Shaping a minibinder for a DUF4031 domain-containing protein

This site on a DUF4031 domain-containing protein from Mycobacteriaceae posed a mixed chemical problem: a binder had to cover aromatic and aliphatic side chains while accommodating the arginines and lysines among them. All structures and outcomes here were computed, not measured.

The target: MTVYVDDMRMLATVGRFYARWSHLTADTEEELHEFAARLGLPRRTAQFPGTWKSHYDVTDFTRDRAMELGAVAIGYKSTEAVALLRRKRALQPPSIQLGLPLDISPQRPDPQPGTAGM

The starting 76-residue helical binder: SEEDEKLLAEAYGEDMDISVIFGFLSYAGGEDNKEYQDMAIEVVDELTDEQKEIMKEQYGENYEKLMKAIEKLRKR

The two are predicted to dock like this:
């Protein structure tokens, strides 16, 4: 079971939030979403869940937490990162829309750590 | 290589700002919290037509679903 976090660390601003962002990925969907839940990332923030593109966008704070929990650091443009994406795409079944990216039900995970790690 | 960069852009989006904005809207629009919902509305209002087009191209039906959900927040 392997979860990866890259080092893109691209500066991006959303409204009044300003942070460096990287990608949390994994070999399988189960590993990815279970690990993200341990980090406190709401499932609705998953990008392209159920596809080879499946990942979470993570700030430096959450990236550091991910490595503490056992995620493997990889380079954003590294051979390893590209090989992972190619492998996942090659294994993807024809059906690509498995998850719901937006859930506005009244559920309330702790938003303060998520804001810092968003 | 050029093919590697195209693969990365396909997987993670051609514009990282757009990807992070979509993730924020998904987060804030889904919170049962008026302040986060108001921030989501404000961010949508600040999107340029170009940003909306890129986001629509990148997310397809999920963009439309997200925009509909946020529009419902205005009517509350």
């Amino acid at each position: 079971m392997t979860v990866y976090v890259d080092d893109m660390r691209m500066l991006a601003t959303v409204g009044r939030f300003y942070a460096r962002w990287s990608h949390l990925t994994a070999d399988t969907e189960e590993e990815l979403h279970e690990f993200a839940a341990r980090l406190g990332l709401p499932r609705r923030t998953a990008q392209f869940p159920g596809t080879w593109k499946s990942h979470y966008d993570v700030t430096d704070f959450t990236r550091d937490r991910a490595m503490e929990l056992g995620a493997v650091a990889i380079g954003y443009k590294s051979t390893e990162a590209v090989a992972l994406l190619r492998r996942k795409r090659a294994l993807q079944p024809p059906s690509i829309q498995l998850g719901l990216p937006l859930d506005i039900s009244p559920q309330r995970p702790d938003p303060q750590p998520g804001t810092a790690g968003m | 290589s050029e093919e590697d960069e195209k693969l990365l852009a396909e997987a993670y989006g051609e514009d990282m700002d757009i990807s992070v904005i979509f993730g924020f809207l998904s987060y804030a629009g889904g919170e049962d919290n008026k302040e986060y919902q108001d921030m989501a509305i404000e961010v949508v209002d600040e999107l340029t037509d170009e940003q909306k087009e890129i986001m629509k191209e990148q997310y397809g039906e999920n963009y439309e679903k997200l925009m509909k959900a946020i529009e419902k927040l205005r009517k509350r």

Each variant was built on the best design so far, the incumbent, and compared with it. Substitutions always refer to the binder.

1. Y27E replaced a helix 2 tyrosine that lay against target P42 and T45 and made a backbone hydrogen bond to R44. In the screen, it was predicted to weaken binding. The binder shifted, and the glutamate hydrogen-bonded to target T59 and T62 instead. The ring had probably helped seat this helix.

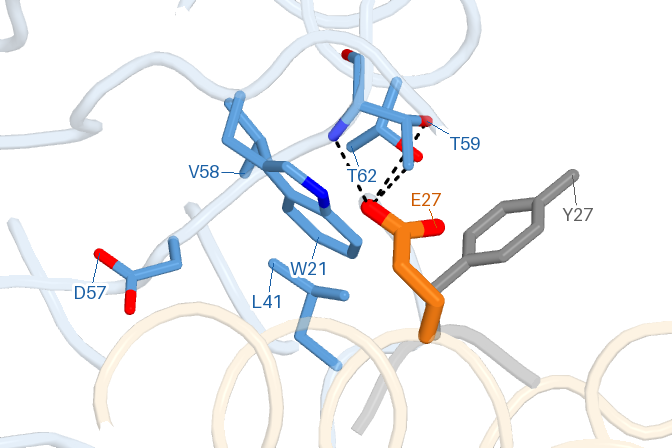
Y27E near target T59 and T62, with the old binder overlaid on the new pose (old side chain gray, new orange, target residues blue). Dashes in these pictures mark polar contacts in a single prediction; a bond that most other predictions lack is treated as absent in the text.

2. Y12F removed the hydroxyl from a helix 1 tyrosine nestled among target H23, T25, H55, Y76 and L85. With it in the binder, predicted affinity fell. Phenylalanine kept those neighbors, but the pose moved and binder S19 lost its backbone hydrogen bond to target Q47. The hydroxyl may suit this partly polar pocket.

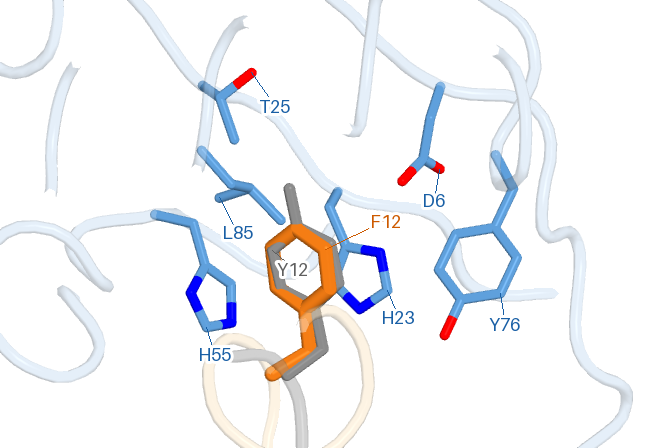
Y12F among target H23, T25, H55, Y76 and L85.

3. Next came L8Q/A11Y in helix 1, where leucine had touched target K77 and alanine had met W52 and L85. The pair badly hurt modelled binding. No reliable pose emerged, so crowding by the tyrosine and loss of the leucine's nonpolar surface both remained possible causes.

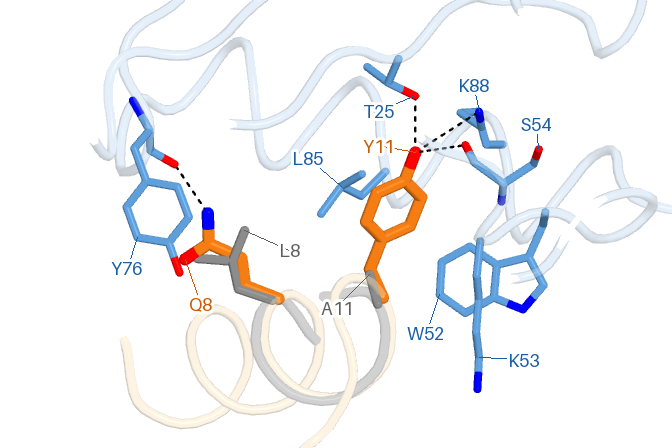
L8Q/A11Y near target W52, Y76 and L85.

4. D17E/N62D changed a helix 2 aspartate that grazed target L11, A12 and T13, and a helix 5 asparagine with no stable partner. In this variant, predicted recognition improved, making it the incumbent. Binder E17 reached target M10, D62 had no lasting contact, and binder M16 traded target W21 and H23 for Y76. Glutamate's extra reach may have helped, but neither substitution was tested alone.

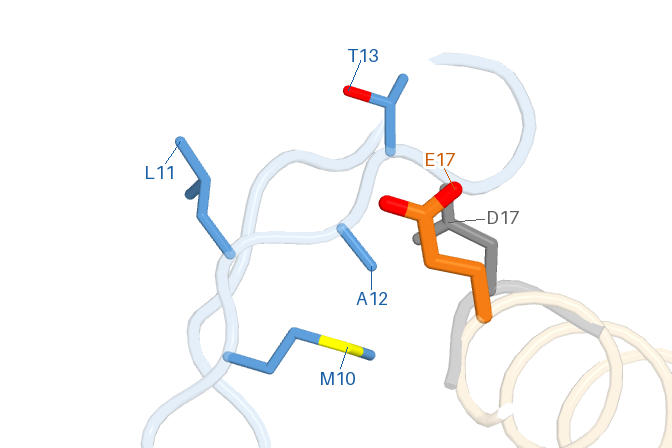
D17E beside target M10, L11, A12 and T13.

5. Y27S/Q58W removed the ring beside target P42 and T45 and enlarged a helix 4 residue that skimmed target F48. The screen predicted weaker binding. Serine kept the backbone hydrogen bond to target R44 and tryptophan leaned on F48, but the P42 and T45 contacts vanished. The new ring perhaps could not repay the loss of the old one.

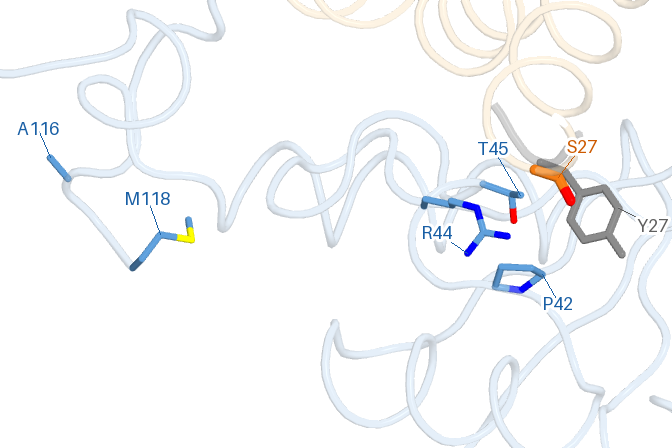
Y27S near target P42, R44 and T45.

6. Y36L altered a helix 3 residue with no persistent target contact. When it went in, computed affinity rose, and the substitution was kept. Leucine had no steady partner either, so the contacts did not explain the gain.

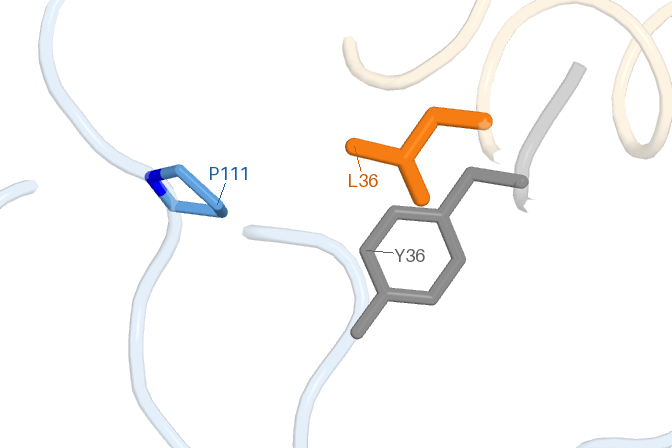
Y36L shown with target P111.

7. Consider E31I, at a loop glutamate that formed a salt bridge with target R44 and touched R108. It hurt predicted binding severely. Isoleucine only brushed R44, suggesting that this arginine-rich patch needed a negative charge more than a hydrophobic surface.

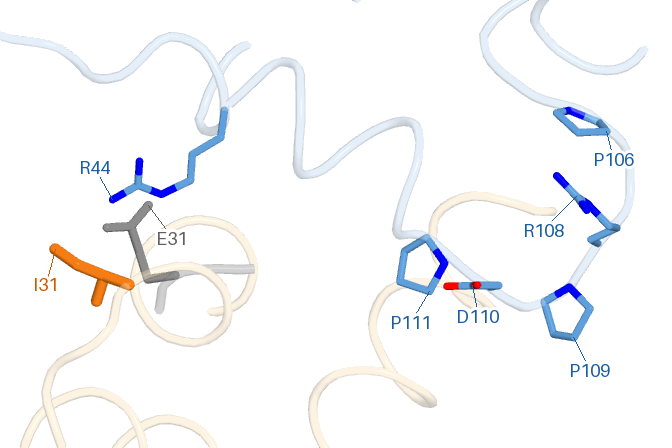
E31I near target R44, P106 and R108.

8. Y12L put an aliphatic side chain where tyrosine met target H23, T25, H55, Y76 and L85. Modelled recognition was poorer than in the incumbent. Leucine lost T25 and L85, probably because it was too short to span the pocket.

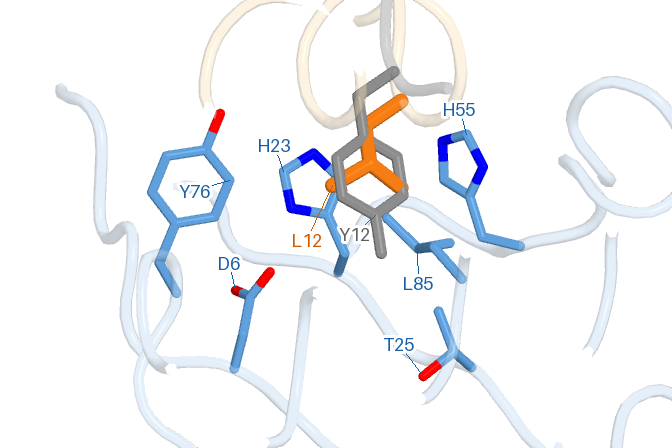
Y12L amid target H23, T25, H55, Y76 and L85.

9. E17W replaced the glutamate resting against target M10. It was predicted to weaken binding greatly. Tryptophan scarcely reached M10, and binder I21 lost target V14. The rigid indole may have been too bulky to settle here.

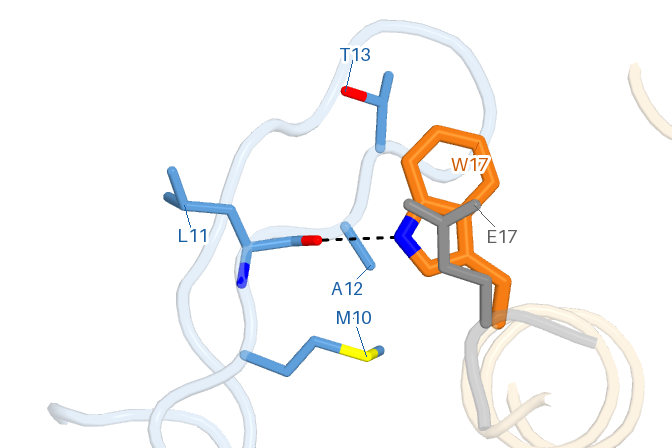
E17W beside target M10, A12 and T13.

10. Y12F/L66V combined removal of the hydroxyl in the target's H23 and H55 pocket with shortening of a helix 5 leucine that touched target I104. With both in place, predicted affinity fell sharply. Phenylalanine retained the pocket contacts, while valine had no stable partner. The missing hydroxyl likely contributed, since Y12F had already done harm alone.

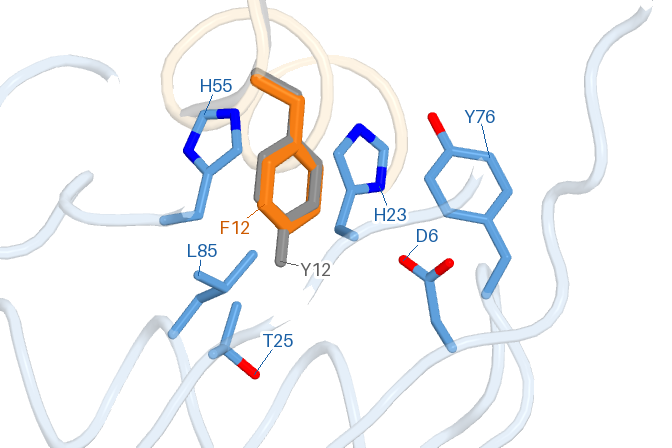
Y12F with target D6, H23, H55 and Y76.

11. Take S26V, at a helix 2 serine whose only contact was a backbone hydrogen bond to target R44. It helped predicted binding and was carried forward. Valine preserved that bond and added packing against target R44, T45, L102 and I104. A backbone bond can survive a change of side chain, so the gain plausibly came from burying more nonpolar surface at little cost.

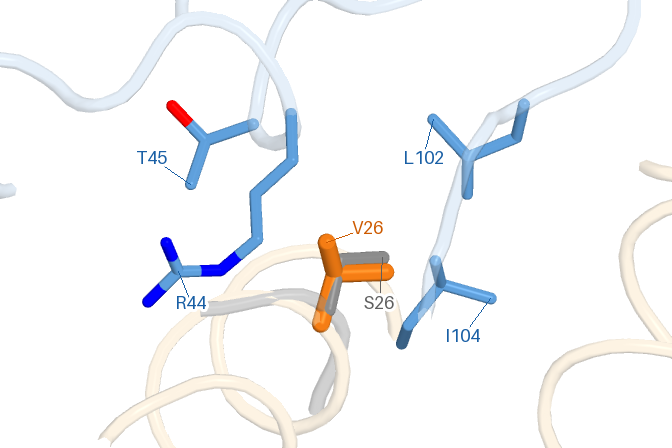
S26V among target R44, T45, L102 and I104.

12. D4Y/G29A changed a helix 1 aspartate that touched target V82 and paired with R86, plus a helix 2 glycine at the fringe of target P106. Computed recognition improved, and this variant became the incumbent. Tyrosine lay against target T79 and V82 and hydrogen-bonded to T79, while binder E3 took over the R86 salt bridge. Alanine only grazed target I104 and P106. The contacts pointed toward the tyrosine, but no variant separated the two.

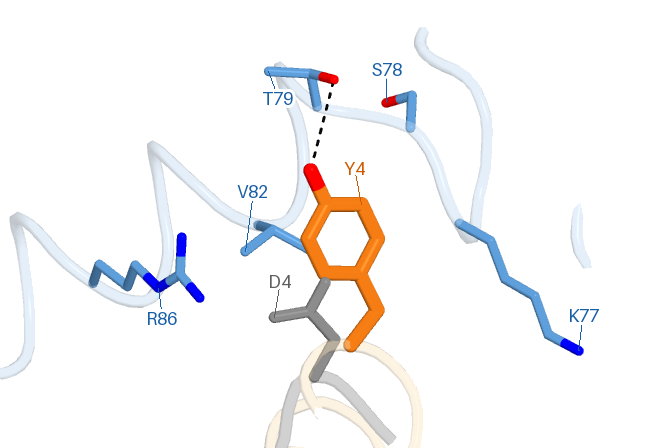
D4Y near target T79, V82 and R86.

13. L66I moved the branch point of the side chain touching target I104. The screen predicted essentially unchanged binding, so leucine stayed. Isoleucine held the same contact, which apparently did not demand an exact shape.

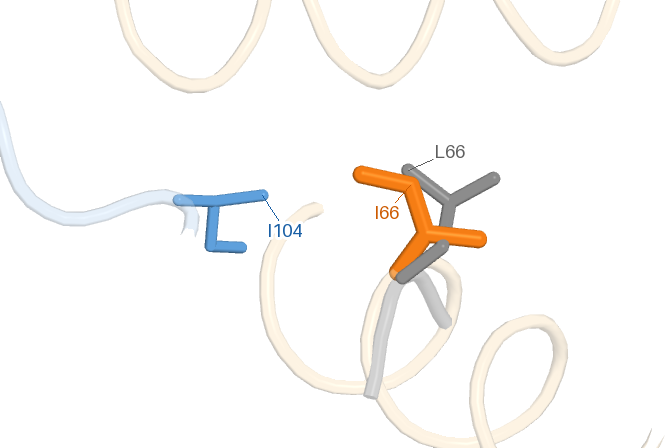
L66I beside target I104.

14. E17Q neutralized the glutamate next to target M10. With it in the binder, predicted affinity roughly held, and the incumbent remained. Glutamine instead met target A12 and hydrogen-bonded to the T13 backbone. Charge thus seemed dispensable here, given a flexible side chain of similar length.

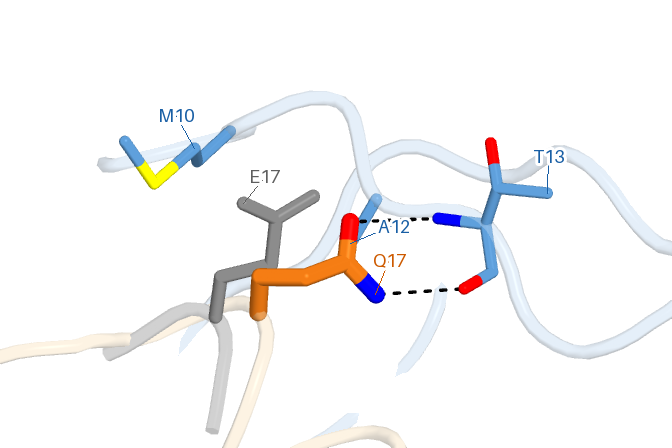
E17Q near target M10, A12 and T13.

15. Then came L66V alone, trimming the leucine against target I104. It made little difference to modelled binding and was not kept. Valine still reached I104, as did binder V26. This cast further suspicion on Y12F in variant 10, although the surrounding binder had changed since then.

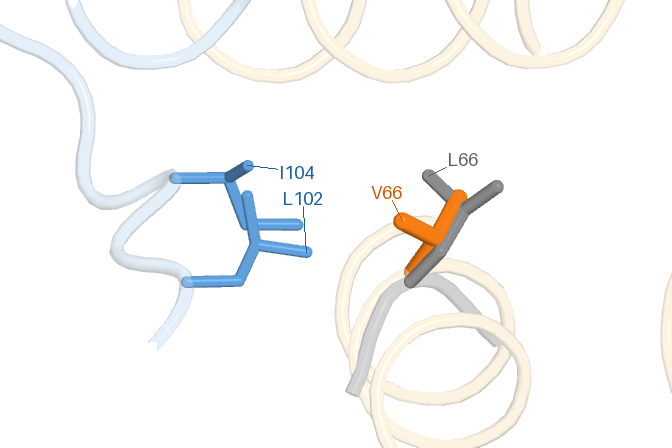
L66V with target L102 and I104.

16. M16K placed a charge in helix 2 where methionine contacted target M8, M10 and Y76. Predicted recognition about equalled that of the incumbent, which was retained. Lysine kept those neighbors and hydrogen-bonded to Y76. Its hydrocarbon stem probably stood in for methionine, with the new bond perhaps offsetting the cost of drawing a charge out of water.

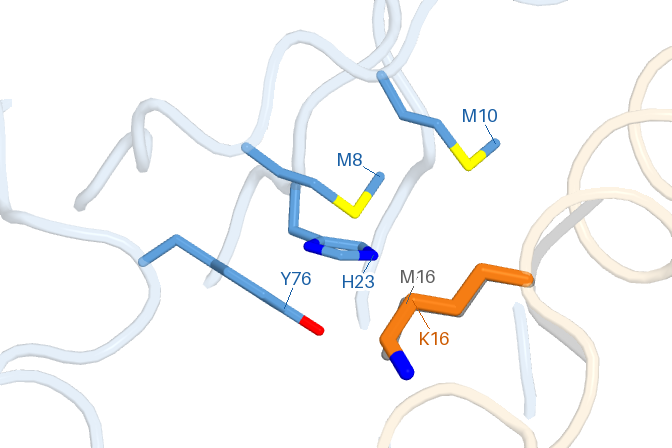
M16K among target M8, M10, H23 and Y76.

17. Y12Q/Y27E replaced both the tyrosine in the target's H23 and H55 pocket and the one against target P42, T45 and M118. The pair was predicted to weaken binding drastically. Glutamine hydrogen-bonded to target Y76 but lost T25, H55 and L85, glutamate lost target M118, and binder Y4 parted from target T79. As with earlier variants at these positions, smaller side chains seemed poor replacements for the rings.

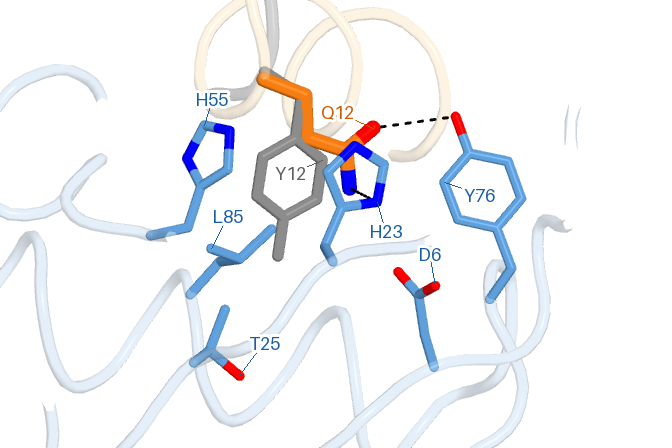
Y12Q amid target H23, T25, H55, Y76 and L85.

The best design was variant 12, carrying D4Y/D17E/S26V/G29A/Y36L/N62D, and it was predicted to bind far better than the start.

Its sequence: SEEYEKLLAEAYGEDMEISVIFGFLVYAAGEDNKELQDMAIEVVDELTDEQKEIMKEQYGEDYEKLMKAIEKLRKR

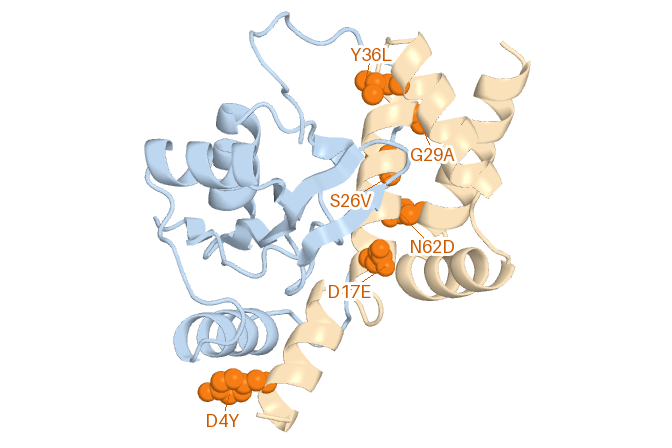
The final complex, with the target pale blue, the binder pale orange and side chains that differ from the start as orange spheres.

The predictions favored a binder anchored by tyrosine at position 12, in the target's H23, H55 and Y76 pocket, and by a cluster around target R44: a small hydrophobic residue at binder position 26, tyrosine at 27 and a negative charge at 31. Binder Y4 and E17 were favored too, though each arrived with a second substitution, and L36 helped for no visible reason. Binder position 16 accepted methionine or lysine, 17 glutamate or glutamine, and 66 leucine, isoleucine or valine in the final background.

The predictions disfavored replacing binder Y12, even with phenylalanine, exchanging Y27 for a smaller polar residue, or putting tryptophan at 17 or isoleucine at 31. They also argued against L8Q/A11Y, favoring the original leucine and alanine on that face of helix 1.